The starting design was a nanobody modelled against an Rrf2 family transcriptional regulator from Phototrophicus methaneseepsis. All structures and binding effects described here were computed, and none was measured.

Target sequence: MSPFAELLISQIVEIQHRTGRPARSSTLSNHLNMAPRTIRWHLHNLENAGLLARPAGPKSGYAIARVH

Starting nanobody: QVQLQESGGGSVQAGGSLRLSCVASGSIVSKLIMDWYRQAPGKQRELVAGINPGGSTMYGDFVKGRFTISRDNAKNTVYLQMDSLKPEDTAVYYCAAVEILPGRRLPSYWGHGTQVTVSS

Co-folded model of the target and the binder:
């Protein structure tokens, strides 16, 4: 079983690289074929841990958090 | 590394209750993202409930108030209290954890699963 959290991080990086924009939870849900509630749970946990951010605000997509 | 051991599964009649336990070793459960998943034959694994280090919880839509996740830090254990069980809750239930480590490392760990069978 693939590590889900690391898969989610890698998908966000890939979307950012291809599009230049943060990854939306709906895009990730569709790409990973996972329930939106499951995706939102993991995204919020990674954001709370400081690994993800929403650079354009609460309704925007997720990006990898900047390292200080 | 984290090891997870589920227990508490079994057979019950519809309307009954079970409490699942997941004992962790190798890390403190209050530092982990702890989830319960379930998988019935021929179906995809689905999130039942989760609890994060901050104590926030989440439940799958199908739970509808019937299940409660909790954590006992003294016993390093996460529980799933399952009430008002229905035959459609029949599945193998898995405990899962995500550890948050430096360098964006996020290893996942899975228990072996415990069978829950609900008879009509």
């Amino acid at each position: 079983m693939s590590p889900f959290a690391e898969l989610l991080i890698s998908q966000i990086v890939e979307i950012q690289h291809r599009t230049g924009r943060p990854a939306r939870s709906s895009t990730l849900s569709n790409h990973l074929n996972m329930a939106p509630r499951t995706i939102r749970w993991h995204l919020h946990n990674l954001e709370n841990a400081g690994l993800l951010a929403r650079p354009a605000g609460p309704k925007s997509g997720y990006a990898i958090a900047r390292v200080h | 590394q984290v090891q997870l051991q589920e227990s508490g599964g079994g057979s019950v009649q519809a309307g009954g209750s079970l409490r699942l336990s997941c004992v962790a070793s190798g890390s403190i459960v209050s530092k982990l993202i702890m989830d319960w998943y379930r998988q019935a034959p021929g179906k995809q694994r689905e999130l039942v409930a989760g609890i994060n280090p901050g104590g926030s919880t989440m439940y799958g839509d199908f739970v509808k108030g019937r299940f409660t996740i909790s954590r006992d830090n003294a016993k390093n254990t996460v529980y799933l209290q399952m009430d008002s069980l229905k035959p459609e809750d029949t599945a193998v239930y898995y405990c899962a954890a995500v550890e948050i480590l430096p360098g964006r490392r996020l290893p996942s760990y899975w228990g072996h699963g415990t069978q829950v069978t609900v008879s009509s």

Residues are numbered sequentially along each chain, without an antibody numbering scheme. The nanobody's CDR1, CDR2 and adjacent framework lay along the target helix bearing Arg37, Trp41, His42 and Asn45, where the binder's Asp61 formed a salt bridge with Arg37. CDR3 covered a largely nonpolar patch including the target's Ala5, Leu46, Ala49 and Leu51, while framework residues Arg45 and Trp110 rested against the target's Met1.

## Variant 1: positions 106 and 108

Changing Leu106 to Arg and Ser108 to Glu, both in CDR3, gave a large predicted loss. Leu106 had nestled among the target's Ala5, Leu46 and Leu51, with Ser108 against Pro3. The variant could not be placed reliably, perhaps because charged groups are costly to bury against such nonpolar surfaces.

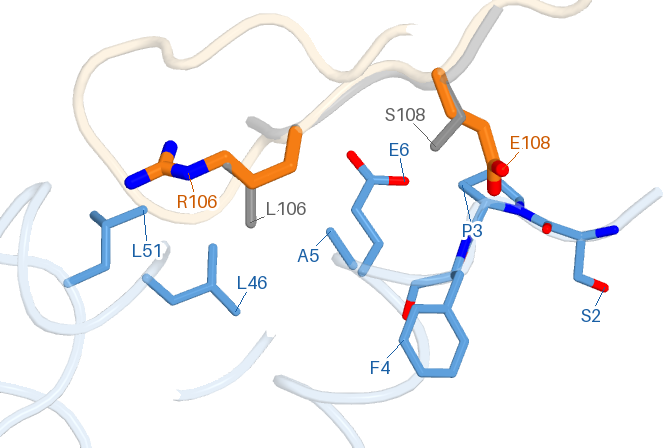
Leu106 to Arg and Ser108 to Glu, overlaid on the earlier pose near the target's Pro3, Ala5, Leu46 and Leu51, with old side chains gray, new ones orange and target residues blue. Here and below, any dashes link polar atoms that lie close in one sampled model; the text counts only contacts that most of the models share.

## Variant 2: positions 59 and 107

With Tyr59 to Leu in CDR2 and Pro107 to Arg in CDR3, the design scored below the start. Before and after, these positions only grazed the target's Arg37 and Glu6, respectively. Elsewhere, hydrogen bonds shifted: the binder's Asp35 lost Trp41, Ser56 gained it, and Tyr37 exchanged His42 for the backbone of Phe4. The cost may therefore have been indirect.

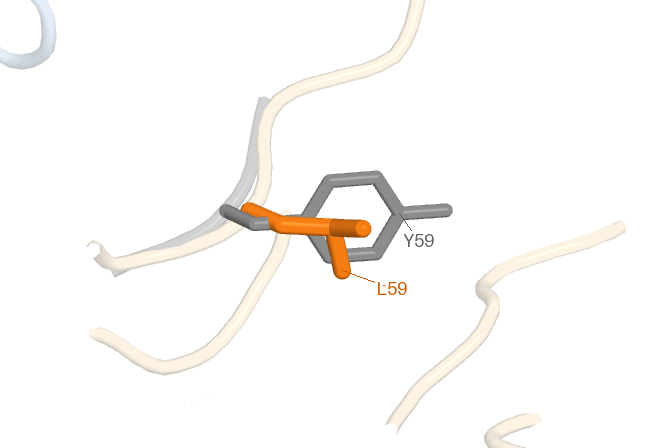
Tyr59 to Leu, with the old binder overlaid on the new pose and no target residue close enough to draw.

## Variant 3: positions 56 and 107

Ser56 to Arg in CDR2, with Pro107 to Ala in CDR3, was predicted to be helpful, and this variant became the current lead. Arg56 brushed the target's His44 as well as Trp41, while Ala107, like the proline, scarcely met Glu6. Such light contacts explain little. However, the binder's Ser108 gained a backbone hydrogen bond to Glu6, Arg104 left Leu51 and bonded to the backbone of Arg66, and Ile100 reached Leu51. Removing the rigid proline may have let CDR3 settle differently.

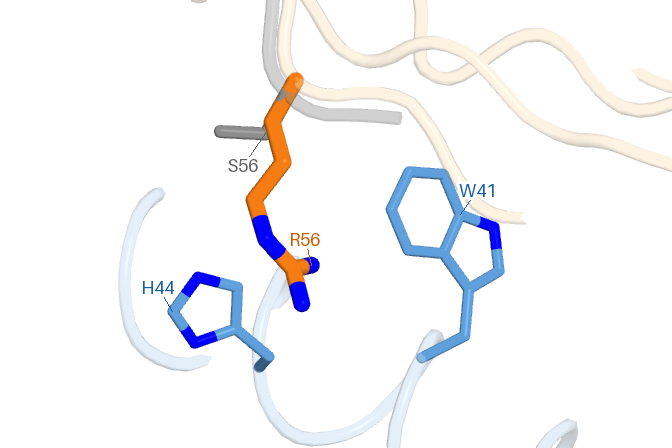
Ser56 to Arg beside the target's Trp41 and His44.

## Variant 4: positions 33 and 56

The predicted effect of Ile33 to Ala in CDR1 and Arg56 to Asn in CDR2 was strongly negative. Isoleucine had leaned against the target's Trp41 and Asn45, whereas alanine only skimmed Asn45. Asn56 no longer reached His44, and the binder's Ser108 lost its backbone bond to Glu6. Reduced nonpolar cover over Trp41 plausibly contributed.

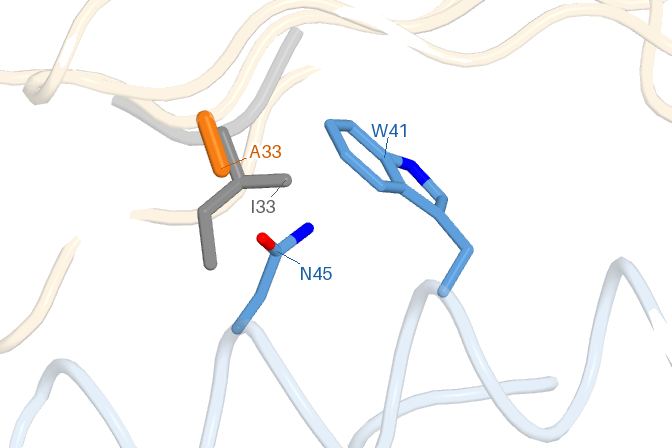
Ile33 to Ala near the target's Trp41 and Asn45.

## Variant 5: positions 52 and 104

Asn52 to Ser in CDR2, together with Arg104 to Met in CDR3, was expected to reduce affinity. Asparagine had rested on the target's Trp41 and hydrogen-bonded to Asn45, but the shorter serine hardly reached either. Methionine lay against the target's Leu51, Ala65 and Val67, yet lacked arginine's hydrogen bonds to the backbone of Ala65 and Arg66. The added nonpolar contact apparently did not repay the lost polar ones.

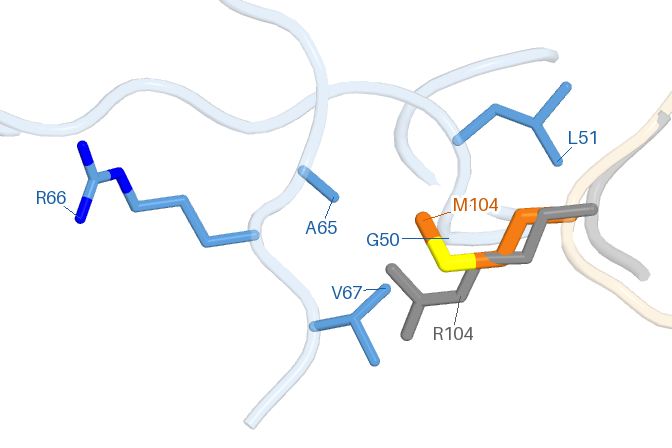
Arg104 to Met among the target's Leu51, Ala65, Arg66 and Val67.

## Variant 6: positions 52 and 106

A variant combining Asn52 to Asp with Leu106 to Trp scored far below the current lead. No dependable binding geometry emerged. Aspartate replaces the amide that had bonded to the target's Asn45 with a charge, and tryptophan may have been too large for leucine's place among Ala5, Glu6, Leu46 and Leu51.

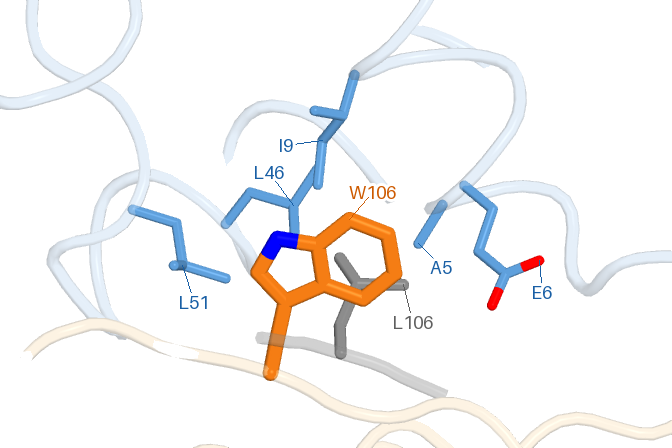
Leu106 to Trp near the target's Ala5, Ile9, Leu46 and Leu51.

## Variant 7: positions 100 and 108

Two CDR3 substitutions, Ile100 to Trp and Ser108 to Tyr, produced a large predicted loss. Ile100 had contacted the target's Ala49 and Leu51, and Ser108 had lain close against Pro3 and Glu6. The new complex was too uncertain to interpret, although either aromatic ring could have crowded the loop off this surface.

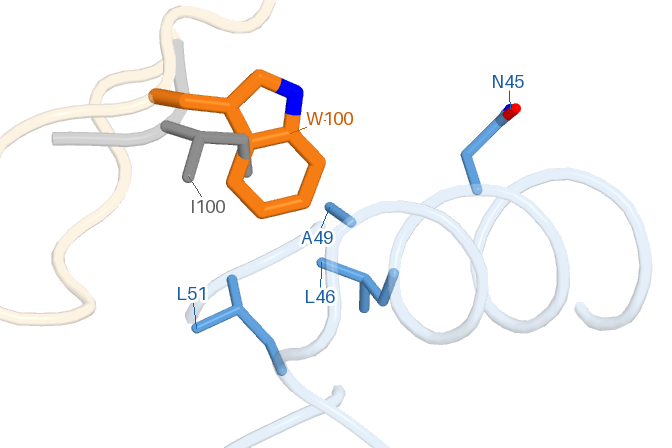
Ile100 to Trp near the target's Leu46, Ala49 and Leu51.

## Variant 8: positions 106 and 109

Leu106 to Glu and Tyr109 to Leu, also in CDR3, were together predicted to be very harmful. The variant found no well-defined position on the target. Since Tyr109 had made no consistent contact, the likelier cause was a carboxylate placed among the target's leucines and beside its acidic Glu6, although tyrosine may have supported the loop itself.

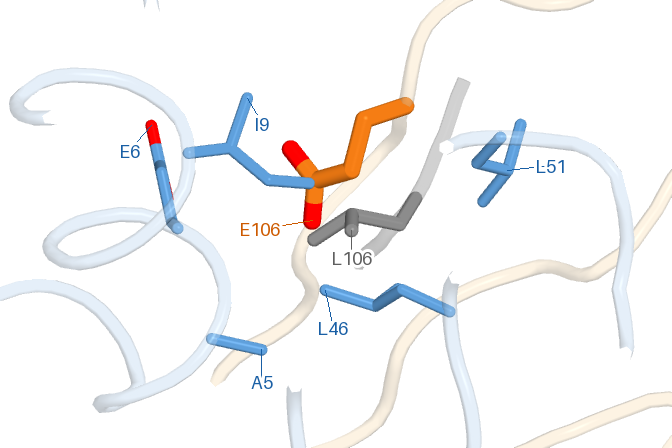
Leu106 to Glu near the target's Glu6, Leu46 and Leu51.

## Variant 9: positions 100 and 106

Ile100 to Val and Leu106 to Val were together expected to enhance affinity, and both were carried into the current lead. Val100 withdrew from the target's Leu51 and only grazed Leu46 and Ala49. Val106 kept Ala5, Glu6 and Leu51 while trading Leu46 for Ile9. The binder's Ser108 added hydrogen bonds to Glu6 and the backbone of Ala5, and Asp35 added one to His42, although Tyr37 lost touch with Phe4. Smaller nonpolar side chains may have allowed the polar groups a closer approach.

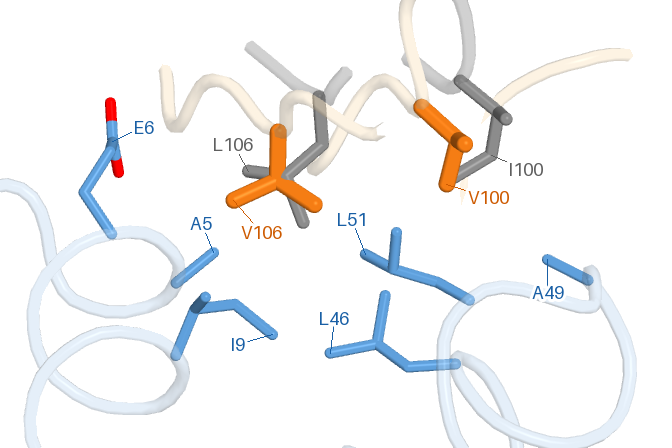
Leu106 to Val and Ile100 to Val near the target's Ala5, Ile9, Ala49 and Leu51.

## Variant 10: positions 33 and 50

Pairing Ile33 to Ala in CDR1 with Gly50 to Asp in CDR2 had a strongly negative predicted effect. The binder's placement became uncertain. Alanine removed most of a side chain that had met the target's Trp41 and Asn45, while aspartate put bulk and charge where glycine had just skirted Trp41. Either could have disturbed the fit around that ring.

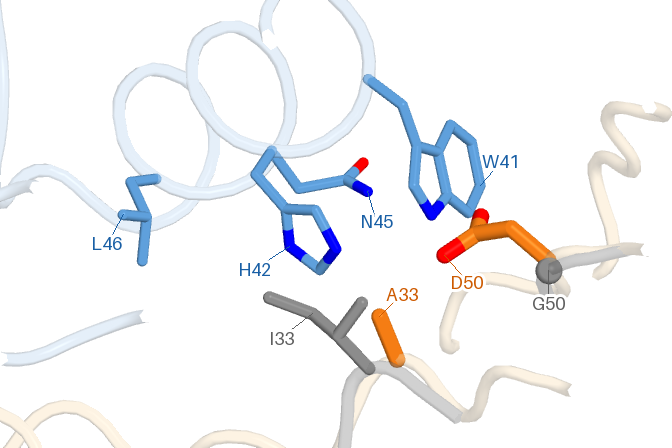
Ile33 to Ala and Gly50 to Asp, overlaid on the earlier pose near the target's Trp41 and Asn45.

## Variant 11: positions 56 and 106

With Arg56 to Leu and Val106 to Trp, the design scored far below the current lead. No trustworthy complex was obtained. Arg56 had only light contact with the target's Trp41 and His44, whereas Val106 was well seated. As in variant 6, tryptophan probably exceeded the room available near Ala5 and Leu51.

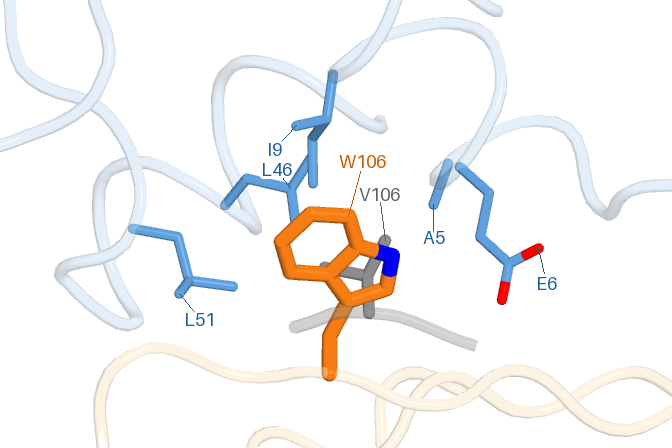
Val106 to Trp near the target's Ala5, Ile9 and Leu51.

## Variant 12: positions 50 and 56

A large predicted loss followed Gly50 to Asp and Arg56 to Lys in CDR2. The binding mode was left unresolved. Lysine preserves arginine's charge, so suspicion fell mainly on Asp50, shared with variant 10, which may not fit beside the target's Trp41.

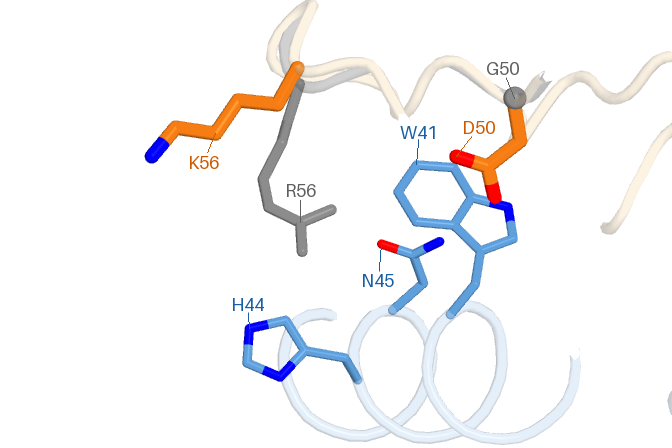
Gly50 to Asp and Arg56 to Lys, overlaid on the earlier pose near the target's Trp41 and His44.

## Variant 13: positions 33 and 35

In CDR1, Ile33 to Tyr and Asp35 to Leu were expected to reduce affinity sharply. The variant could not be positioned with confidence. Leucine cannot reproduce aspartate's hydrogen bonds to the target's Trp41 and His42, and tyrosine may have overfilled isoleucine's space against Trp41 and Asn45.

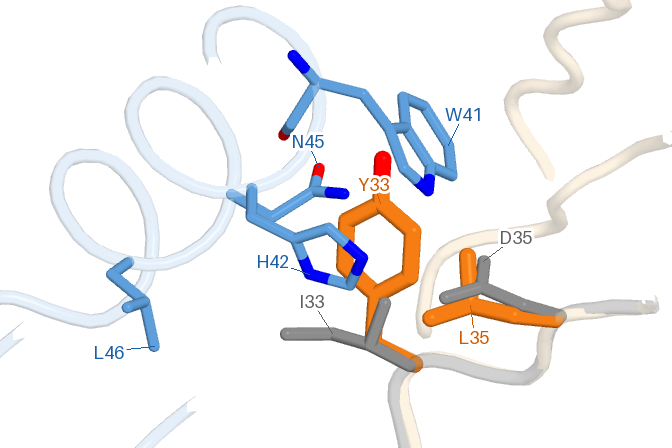
Ile33 to Tyr and Asp35 to Leu, overlaid on the earlier pose near the target's Trp41, His42 and Asn45.

## Variant 14: positions 35 and 104

Asp35 to Ser in CDR1, with Arg104 to Ile in CDR3, was predicted to be very harmful. Serine kept the hydrogen bond to the target's Trp41 but lost His42. Isoleucine touched Ile64 instead of Ala65 and Val67, giving up the bond to the Ala65 backbone. The binder's Ser108 also lost its bond to Ala5. As in variant 5, nonpolar contact seemed a poor replacement for hydrogen bonding.

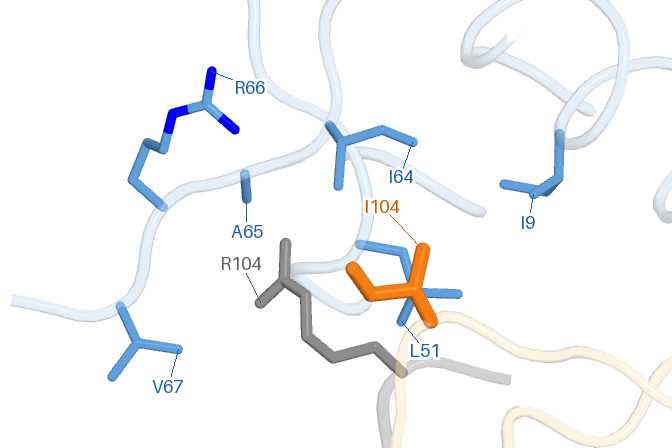
Arg104 to Ile near the target's Ile64, Ala65 and Val67.

## Variant 15: positions 106 and 108

For Val106 to Tyr and Ser108 to Val, the predicted effect was strongly negative. No clear interface could be assigned. Tyrosine again brought a large ring to the patch around the target's Ala5 and Ile9, and valine removed the hydroxyl from a residue hydrogen-bonded to Ala5 and Glu6.

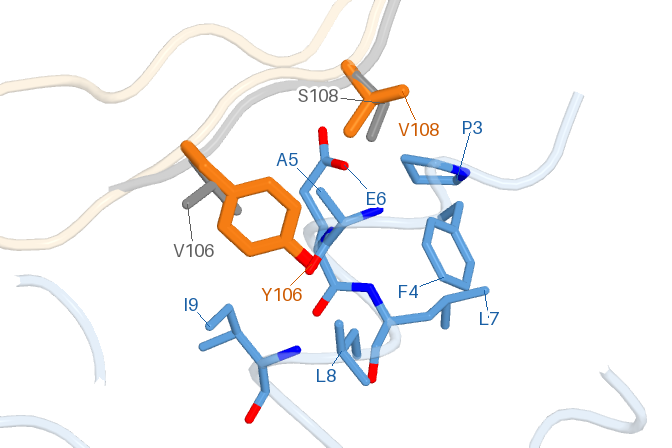
Val106 to Tyr and Ser108 to Val, overlaid on the earlier pose near the target's Pro3, Ala5, Glu6 and Ile9.

## Variant 16: positions 35 and 52

The combination of Asp35 to Tyr and Asn52 to Tyr scored far below the current lead. Its orientation on the target was doubtful. The original short side chains had hydrogen-bonded to the target's Trp41, His42 and Asn45, and tyrosine's hydroxyl probably projects too far to take over those roles.

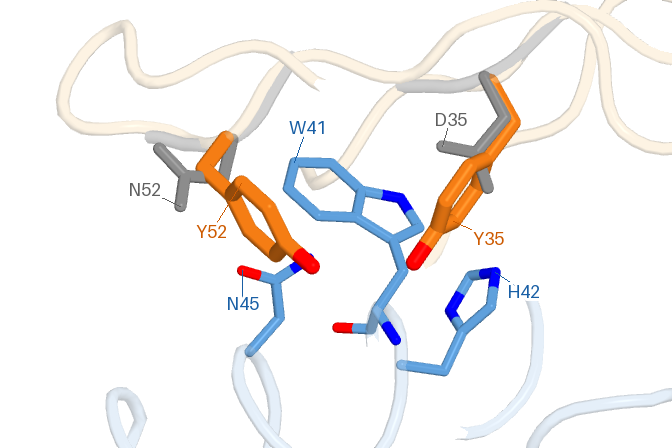
Asn52 to Tyr and Asp35 to Tyr, overlaid on the earlier pose near the target's Trp41, His42 and Asn45.

## Variant 17: positions 58 and 108

Met58 to Tyr in CDR2 and Ser108 to Thr in CDR3 gave a large predicted loss. The modelled complex was unreliable. Flexible methionine had lain against the target's Arg37 and Trp41, where a rigid ring might fit less well. Threonine retains a hydroxyl, but its extra methyl could crowd Pro3 or Glu6.

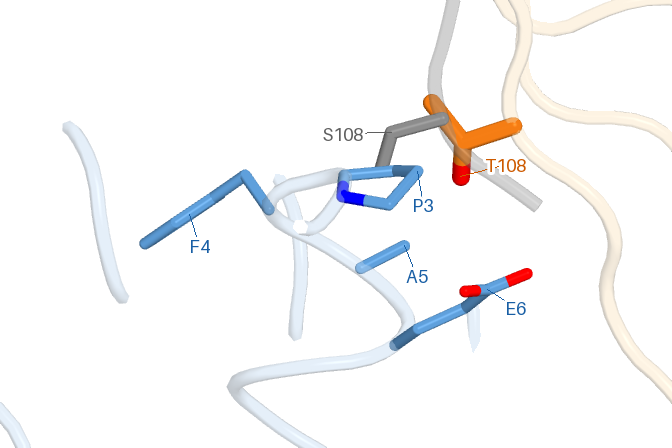
Ser108 to Thr near the target's Pro3, Ala5 and Glu6.

## What the predictions favored

The best design overall was variant 9, carrying Ser56 to Arg, Ile100 to Val, Leu106 to Val and Pro107 to Ala. It scored far above the start, with moderate confidence in its predicted interface.

Final nanobody: QVQLQESGGGSVQAGGSLRLSCVASGSIVSKLIMDWYRQAPGKQRELVAGINPGGRTMYGDFVKGRFTISRDNAKNTVYLQMDSLKPEDTAVYYCAAVEVLPGRRVASYWGHGTQVTVSS

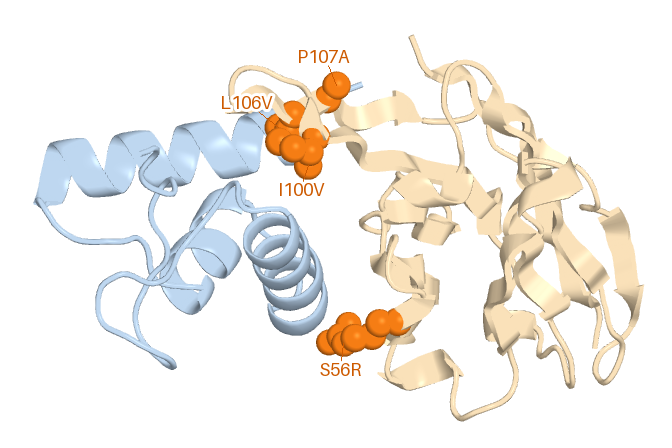
The final complex, with the target pale blue, the binder pale orange and side chains that differ from the start as orange spheres.

Because substitutions came in pairs, preferences at individual positions remain inferences. Around the target's Trp41, the predictions favored nonpolar cover from the binder's Ile33, Leu47 and Met58, with Gly50 leaving room. Asp35 and Asn52 supplied short hydrogen-bonding side chains for Trp41, His42 and Asn45, supported by Tyr37 at His42 and Asp61 at Arg37. Arg56 accompanied a predicted gain, though its contacts did not show why.

In CDR3, the predictions favored compact aliphatic residues at 100 and 106, alanine at 107, serine at 108 beside the target's Ala5 and Glu6, and an arginine at 104 able to bond to the target backbone. The changes to avoid were charge or aromatic bulk at 106, enlargement at 50, 100 or 108, trimming Ile33 to alanine, and giving up the hydrogen bonds at 35, 52 or 104.